# Reshaping a Minibinder for Immunity Protein 7, One Mutant at a Time

The target is immunity protein 7.

Target sequence: MKITAQAAGGLADEDYQVLEAGFSERPDGSGLAVIFQRDLLAEDPWNGDRRTDDYFSNSYCITLGSGETVYGGLEQITFSGNQGTFNFSDIIASTLGTERQLIVDFQVPGHDLRLFQETLKRIVTWGVPSQVPELYGFR

Starting binder sequence: SKEELEELVREELRKYGIDDVDVQVRDMDSPAPLNIIIRVGRLTAPVYVFPGMSLEEVLENVREEARRIVAELARR

Folding the sequences together gives this model.
């Protein structure tokens, strides 16, 4: 699936202790919107404890515009120019009701894209190692 | 209001036996206008409110996170 995003960004919210990055088709958040978040209060990532098999407390989460939230499930993220490619696991794609591959053409200011990329990297590289995606093209 | 939404969320969580909970509603810009942050101990479960969602849809998402919280607490 391929979309054009007209808004993107990232935020480290120190008051609420969350790290958040997202994009949306339209600036008001309508159309397809995707938000990635991790908690900043959970300082100790799990070391592969089997109690984290749903990854709820020990991985980033992904929320789509339907409001449905999943924990973990990114296999790979690739940036090339203003294009980002997100590859999900089969299970997560099914749960989110989307295709495994989401291709995003970012039609946003360059600083917004850089902030999104920077923040996203901090979000997805924390937590259970098996849920950390392969990353390519991050600046 | 944020306070009214927080109380509705707390009421829903009580139905799952979740009483010692911190519920915060934060304003955000795009892509979602509101983020409900549910914290129980070290567990954090966000619920985002997107344009066009009804209160019923928001509360169903809260219930989904409540079920995850209960399942995780039962493992510990």
């Amino acid at each position: 699936m391929k979309i054009t995003a007209q808004a993107a960004g990232g935020l480290a919210d120190e008051d609420y202790q969350v790290l958040e990055a997202g994009f949306s088709e339209r600036p008001d958040g309508s159309g397809l919107a995707v938000i990635f978040q991790r908690d900043l209060l959970a300082e100790d990532p799990w070391n592969g404890d089997r109690r984290t098999d749903d990854y709820f407390s020990n991985s980033y989460c992904i929320t789509l515009g339907s409001g449905e939230t999943v924990y973990g499930g990114l296999e790979q993220i690739t940036f090339s120019g203003n294009q980002g490619t997100f590859n999900f696991s089969d299970i997560i794609a099914s749960t989110l009701g989307t295709e495994r591959q989401l291709i995003v053409d970012f039609q946003v200011p360059g600083h917004d894209l850089r902030l999104f990329q920077e923040t996203l990297k901090r979000i997805v590289t924390w937590g259970v190692p098996s849920q950390v995606p392969e990353l390519y093209g991050f600046r | 209001s944020k306070e009214e939404l927080e109380e509705l969320v707390r009421e829903e969580l009580r139905k799952y036996g979740i009483d010692d909970v911190d519920v915060q509603v934060r304003d955000m810009d795009s892509p979602a206008p509101l983020n409900i942050i549910i914290r129980v101990g070290r567990l954090t479960a966000p619920v985002y409110v997107f344009p066009g969602m009804s209160l019923e849809e928001v509360l169903e998402n809260v219930r989904e996170e409540a079920r995850r919280i209960v399942a995780e607490l039962a493992r510990r």

Both the structures and the effect of each sequence change were inferred by computation, not measured, so whether any of these designs really binds is unknown.

## 1. F50->Q

The first mutant changed F50, in a binder loop. In the starting design, this aromatic ring sat against the target's A33, I35, T63 and L64, and against glycines G65 and G67. The edit was predicted to be strongly damaging, and the starting design remained the running best. Q50 could not be placed reliably in the model. A polar amide is probably a poor substitute for an aromatic ring on this largely nonpolar patch.

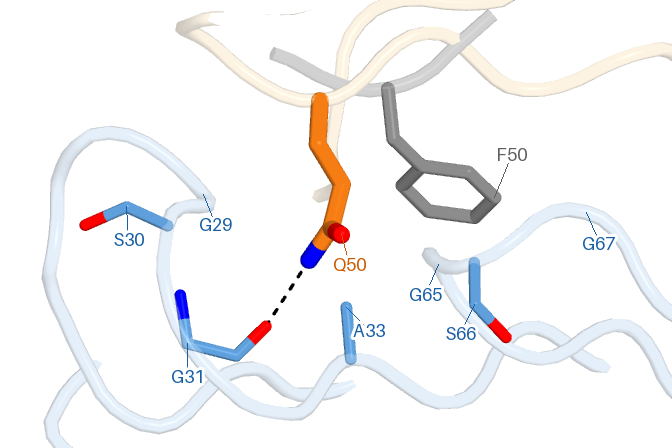
Close-up of F50->Q, with the old side chain in gray, the new one in orange and the target's residues, including A33, G65 and G67, in blue. Only one of the repeated predictions is pictured each time, with dashes for its possible hydrogen bonds; only those that persist from model to model count as bonds in the text.

## 2. P31->A

P31, in another binder loop, rested against the target's A33 and I35. This edit trimmed it to alanine. It was predicted to be neutral, and the running best was kept. A31 made no lasting contact with the target, and neighboring S30 lost its H-bond to the backbone of the target's P27. The proline's contacts therefore seem to have added little to predicted binding.

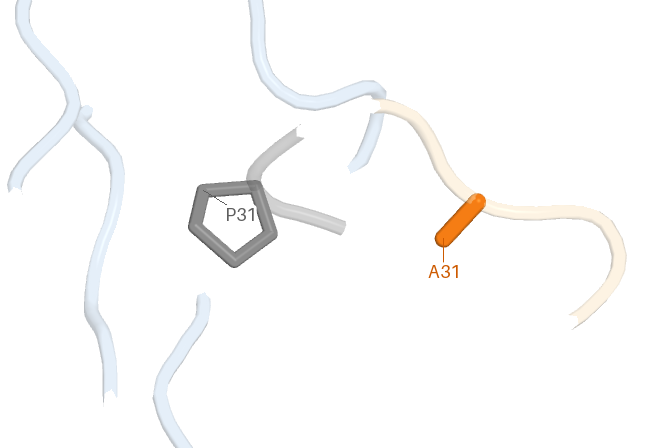
Close-up of P31->A, with the old binder laid onto the new pose and no target residue near enough to be drawn.

## 3. R68->E

R68, on the binder's second helix, lay against the target's F56 and Y71 and made an H-bond to the backbone of the target's T69. The edit replaced this base with an acid. The mutant was a poorer predicted binder than the running best, which stayed unchanged. E68 had no dependable modelled position. The shorter acidic side chain may be unable to replace the arginine's contacts with the two aromatic residues.

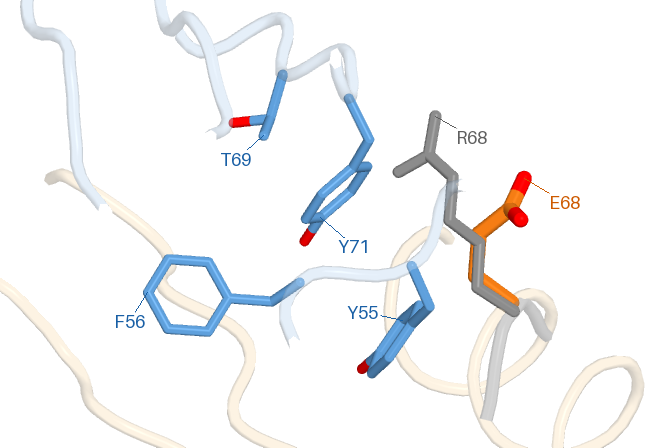
Close-up of R68->E, with the target's Y55, F56, T69 and Y71.

## 4. E72->L

E72, one helical turn beyond R68, touched the target's F56 but also sat near D54, another acid. The edit swapped it for leucine, removing that like-charge pairing. Even so, the mutant underperformed the running best in silico and was not carried forward. L72 leaned on D54, while the binder's R75 lost its salt bridge with D54 and R68 lost its contact with F56. A greasy side chain against a charged one is a likely mismatch.

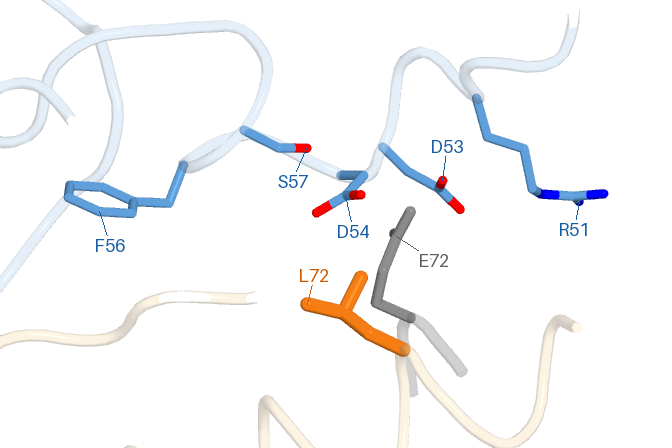
Close-up of E72->L, with the target's R51, D53, D54, F56 and S57.

## 5. R26->Y

R26, on the binder's first strand, formed salt bridges with the target's D13 and E20 and lay against Y16. The edit put a tyrosine there. The calculation strongly disfavored it, and the running best did not change. The position of Y26 was uncertain in the model. Tyrosine is aromatic but carries no positive charge, so it could not replace the salt bridges to the two acids, which probably explains much of the loss.

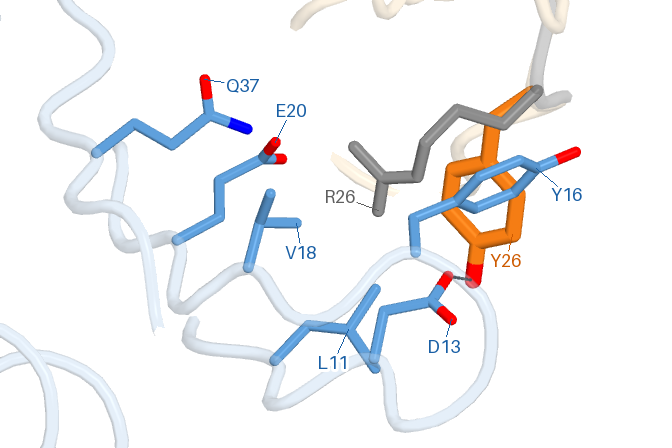
Close-up of R26->Y, with the target's L11, D13, Y16, V18, E20 and Q37.

## 6. F50->T

This mutant returned to F50, still a phenylalanine in the running best and still set against the target's A33, I35, T63, L64, G65 and G67. The edit installed threonine, which is small and partly polar. It was predicted to be highly deleterious, so F50 was retained. T50, like Q50 before it, had no trustworthy placement. Neither replacement offers the broad nonpolar surface of phenylalanine, which is a plausible common cause.

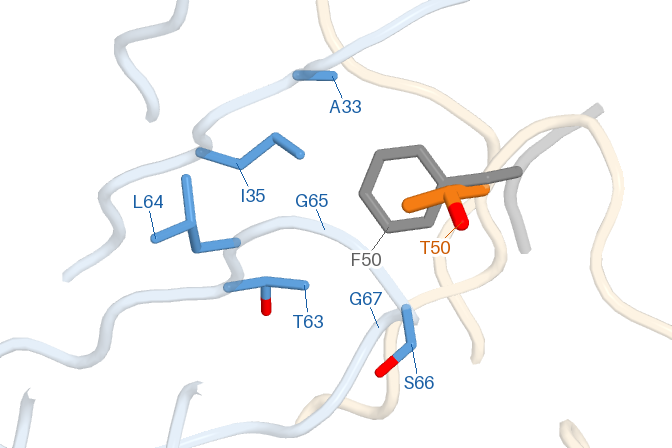
Close-up of F50->T, with the target's A33, I35, T63, L64, G65, S66 and G67.

## 7. R68->Q

At R68, which touched the target's F56 and Y71 and H-bonded to the backbone of T69, this edit introduced a neutral glutamine. The mutant was a poorer predicted binder, and the arginine stayed. Q68 kept the contact with F56 but lost those with Y71 and T69. With less side chain to spread over the two aromatics, glutamine probably covers this site less well.

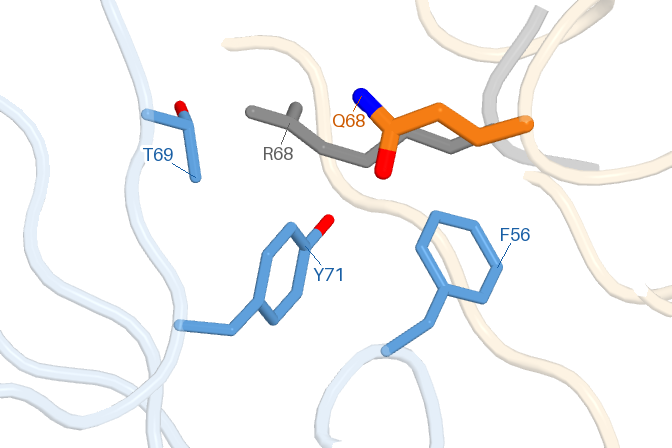
Close-up of R68->Q, with the target's F56, T69 and Y71.

## 8. R76->K

R76, the binder's last residue, only grazed the target's S57. The edit exchanged one basic side chain for another. It was predicted to be tolerated, with no real change, and the running best stood. K76 settled on no target residue. Some contacts shifted around the binder's distant S30 and P31, but with so little contact at position 76 to begin with, a neutral result is unsurprising.

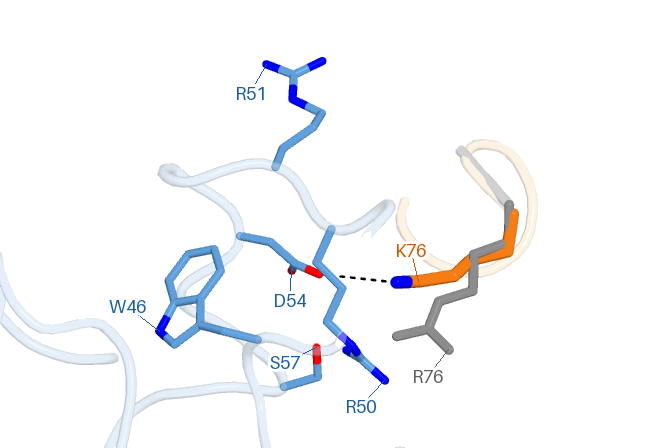
Close-up of R76->K, with the target's W46, R50, R51, D54 and S57.

## 9. I69->M

I69, on the second helix, rested against the target's F56. The edit replaced it with methionine, which is also hydrophobic but more flexible. The mutant underperformed in silico, and I69 was kept. M69 still touched F56, and no other contact changed, so the contacts do not explain the drop.

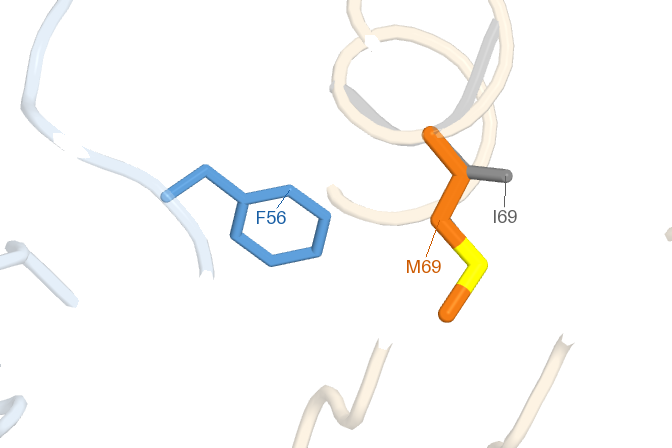
Close-up of I69->M, with the target's F56.

## 10. N35->R

N35, on the binder's second strand, made an H-bond to the target's Q37. The edit put a longer, positively charged arginine in its place. This mutant outperformed the running best in silico and replaced it. R35 formed salt bridges with the target's D13 and E20. The binder's R26 gave up its own salt bridge with E20, so the acids were partly shared out afresh. A second base facing this acidic pair is the likely source of the gain.

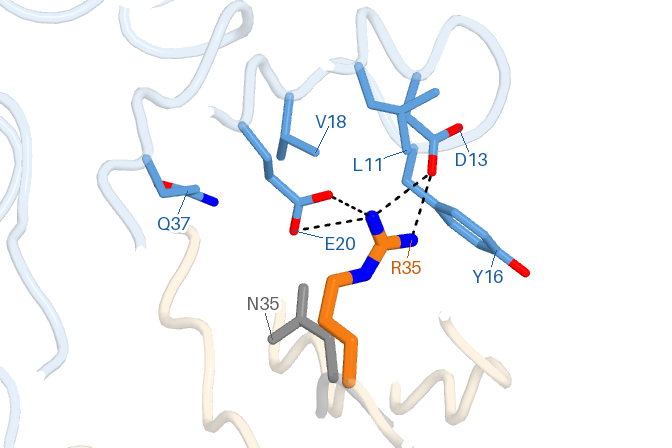
Close-up of N35->R, with the target's L11, D13, Y16, V18, E20 and Q37.

## 11. R68->Y

With R35 now in the running best, this edit changed R68 to tyrosine. The arginine was still touching the target's F56 and Y71 and H-bonding to the backbone of T69. The edit was predicted to be neutral and was not adopted. Y68 kept both aromatic neighbors but lost the H-bond. Contact with F56 and Y71 may therefore matter more here than the H-bond or the positive charge.

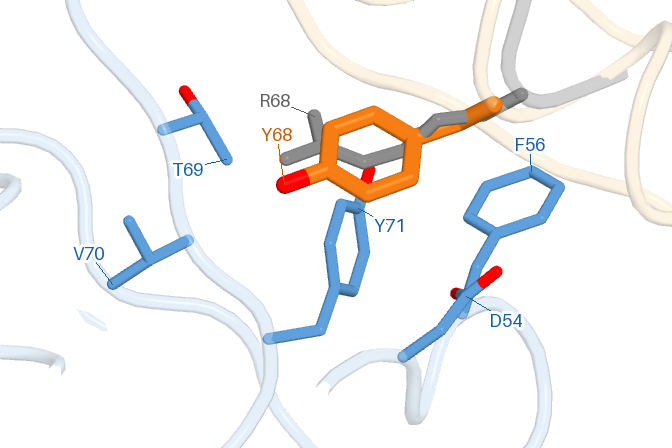
Close-up of R68->Y, with the target's D54, F56, T69, V70 and Y71.

## 12. I37->M

I37, on the second strand, made only slight contact with the target's V18 and Q37. The edit gave it a longer hydrophobic side chain. The calculation found the mutant level with the running best, which was retained. M37 reached the target's Y16 and V18 more fully, yet this brought no predicted advantage, and the contacts do not show why.

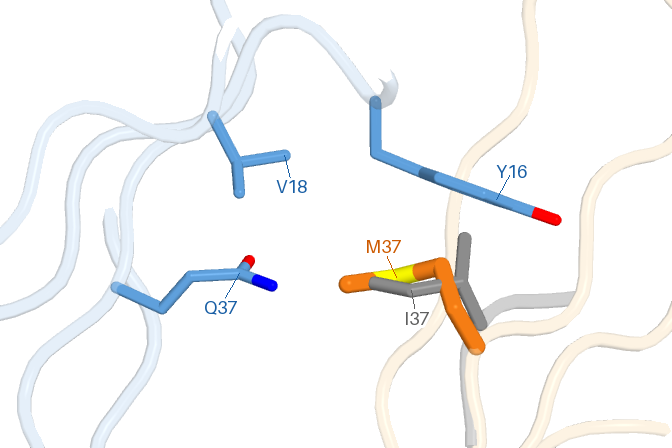
Close-up of I37->M, with the target's Y16, V18 and Q37.

## 13. E65->Q

E65, on the second helix, made an H-bond to the target's Y71. The edit kept the side chain's size but removed its negative charge. It was predicted to be advantageous, and Q65 joined R35 in the running best. Q65 kept the H-bond to Y71, so the listed contacts alone do not account for the gain. One possibility is that shedding a negative charge eased repulsion, since the target has acids facing this helix, E68 among them.

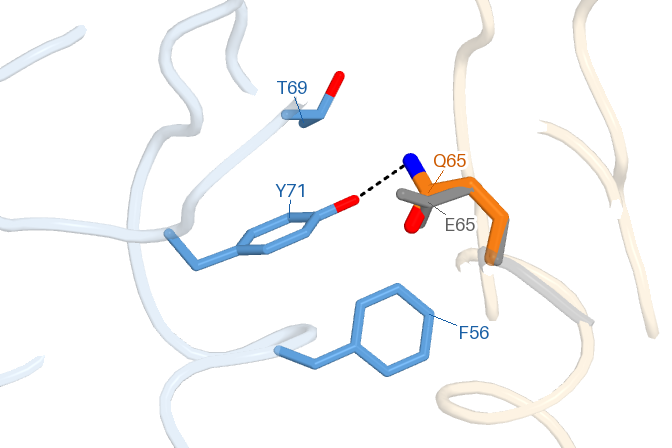
Close-up of E65->Q, with the target's F56, T69 and Y71.

## 14. R39->Q

R39, on the second strand, made a salt bridge with the target's D39, touched L41 and H-bonded to the backbone of Y16. The edit substituted an uncharged glutamine. It was predicted to be tolerated, and the running best held. Q39 kept only the H-bond to Y16, and the binder's T44 lost its H-bond to D39. This salt bridge seems to contribute little to predicted affinity.

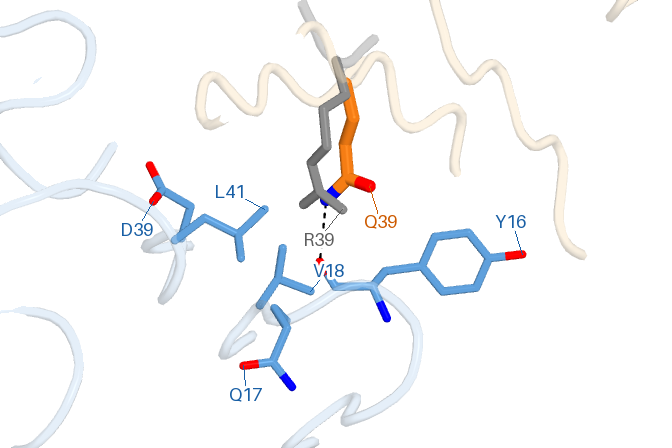
Close-up of R39->Q, with the target's Y16, Q17, V18, D39 and L41.

## 15. I37->L

I37, which merely brushed the target's Q37 in the running best, was changed to leucine, a hydrophobic residue of the same size. The mutant was predicted to be neutral, and isoleucine remained. L37 rested against the target's Y16 and V18, much as M37 had. Here too, extra hydrophobic contact did not translate into a better prediction.

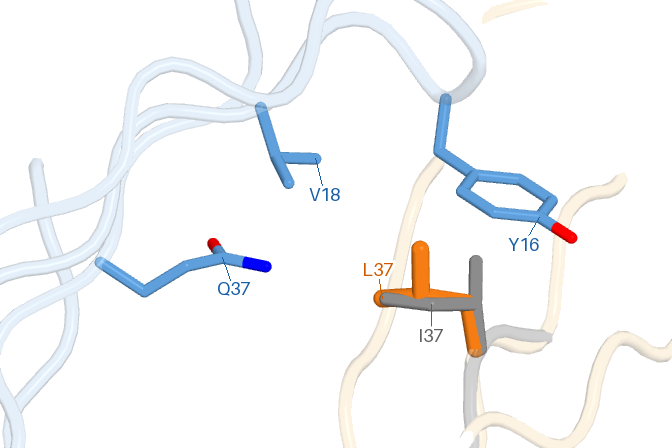
Close-up of I37->L, with the target's Y16, V18 and Q37.

## 16. P31->N

In the running best, P31 leaned on the target's G22, F23 and I35. The edit replaced it with polar asparagine. Predicted binding was essentially unchanged, and the proline was kept. N31 turned to the target's P27 and D28 instead. Since A31 was also tolerated, this loop position appears to have no strict side-chain requirement.

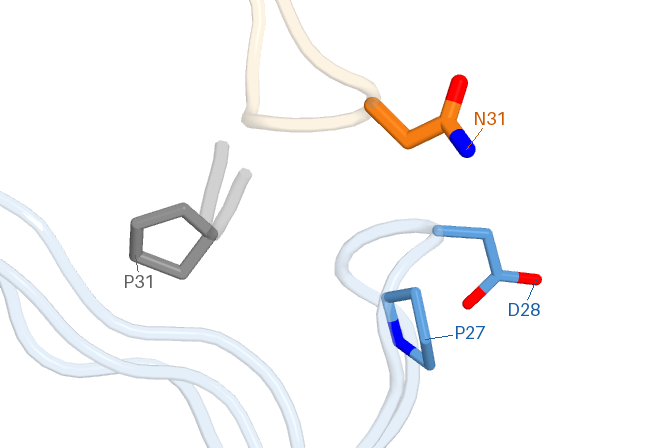
Close-up of P31->N, with the old binder laid onto the new pose and the target's P27 and D28 drawn.

## 17. Y48->F

Y48, on the third strand, touched the target's E20, I35 and T63 and also made an H-bond to E20. The edit removed only the tyrosine's hydroxyl. The mutant was a poorer predicted binder, and Y48 stayed. F48 kept all three neighbors but not the H-bond, so the loss probably reflects the missing polar group beside an acidic residue.

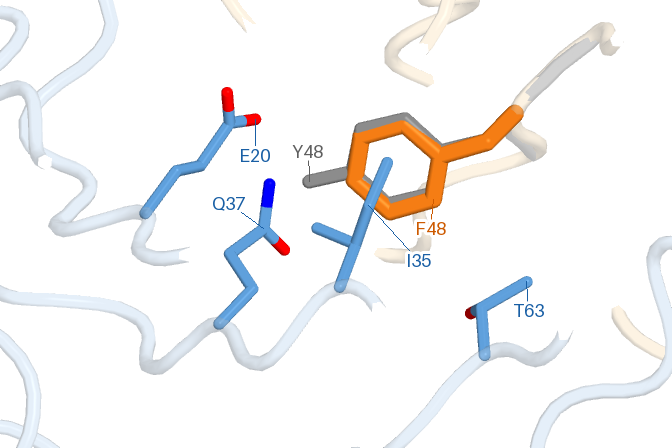
Close-up of Y48->F, with the target's E20, I35, Q37 and T63.

## 18. P51->H

P51, beside F50 in the loop, rested on the target's G29. The edit brought in histidine, which is larger and can H-bond. It was predicted to be neutral, leaving the running best in place. H51 stayed on G29, added contact with S30 and H-bonded to the backbone of D28. The contacts do not show why these additions brought no benefit.

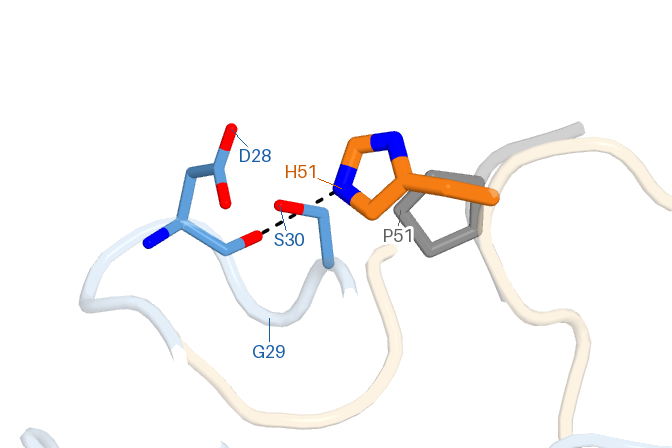
Close-up of P51->H, with the target's D28, G29 and S30.

## 19. R68->K

The last mutant changed R68, in contact with the target's F56 and Y71 and H-bonded to the backbone of T69, to lysine. The edit was predicted to be tolerated, without improvement, and was not carried forward. K68 reproduced all of those contacts. Elsewhere, the binder's E72 lost a salt bridge with the target's R50. Lysine's similar length and charge probably let it stand in for arginine.

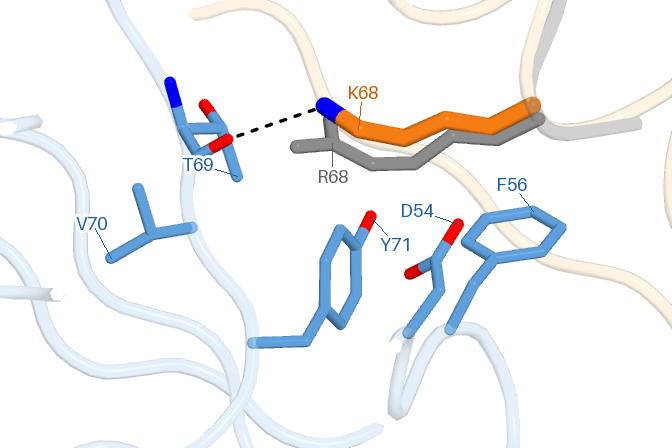
Close-up of R68->K, with the target's D54, F56, T69, V70 and Y71.

## The final design

The overall best was the mutant carrying N35->R and E65->Q together. It was a far better predicted binder than the starting design.

Final binder sequence: SKEELEELVREELRKYGIDDVDVQVRDMDSPAPLRIIIRVGRLTAPVYVFPGMSLEEVLENVREQARRIVAELARR

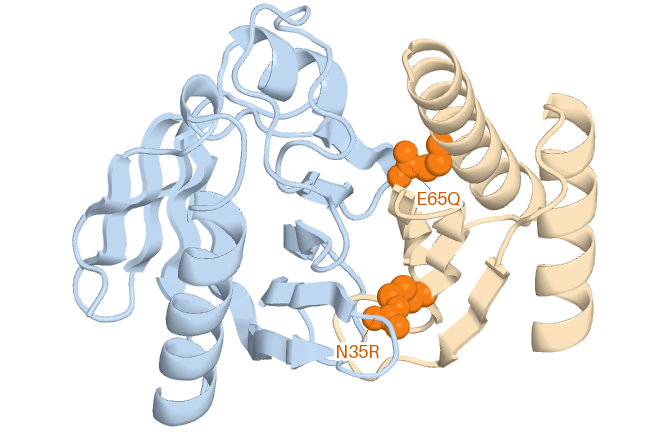
The whole final complex, with the target in pale blue, the binder in pale orange and the side chains that differ from the start, R35 and Q65, as orange spheres.

## What this target wants from a binder

The predictions favor a large aromatic side chain at position 50, over the target's A33, I35, T63, L64 and nearby glycines; polar or small replacements were the ones that failed there. They favor positive charge facing the target's D13 and E20, supplied by R26 and R35, and a tyrosine at 48 that keeps its H-bond to E20.

On the second helix, position 68 should cover the target's F56 and Y71. Arginine, lysine and tyrosine all served, while glutamine and glutamate did not, although these were not all tested in the same background. Isoleucine was preferred to methionine at 69, for unclear reasons. At 65, neutral glutamine was preferred to glutamate, perhaps because of charge. Leucine at 72 is best avoided, even though it removes an acid near the target's D54.

Positions 31, 37, 39, 51 and 76 tolerated every change tried, so they offer freedom but no demonstrated gain. The broader lesson is that adding contacts did not reliably improve the prediction. Matching charge and preserving the aromatic contacts are the better-supported guides.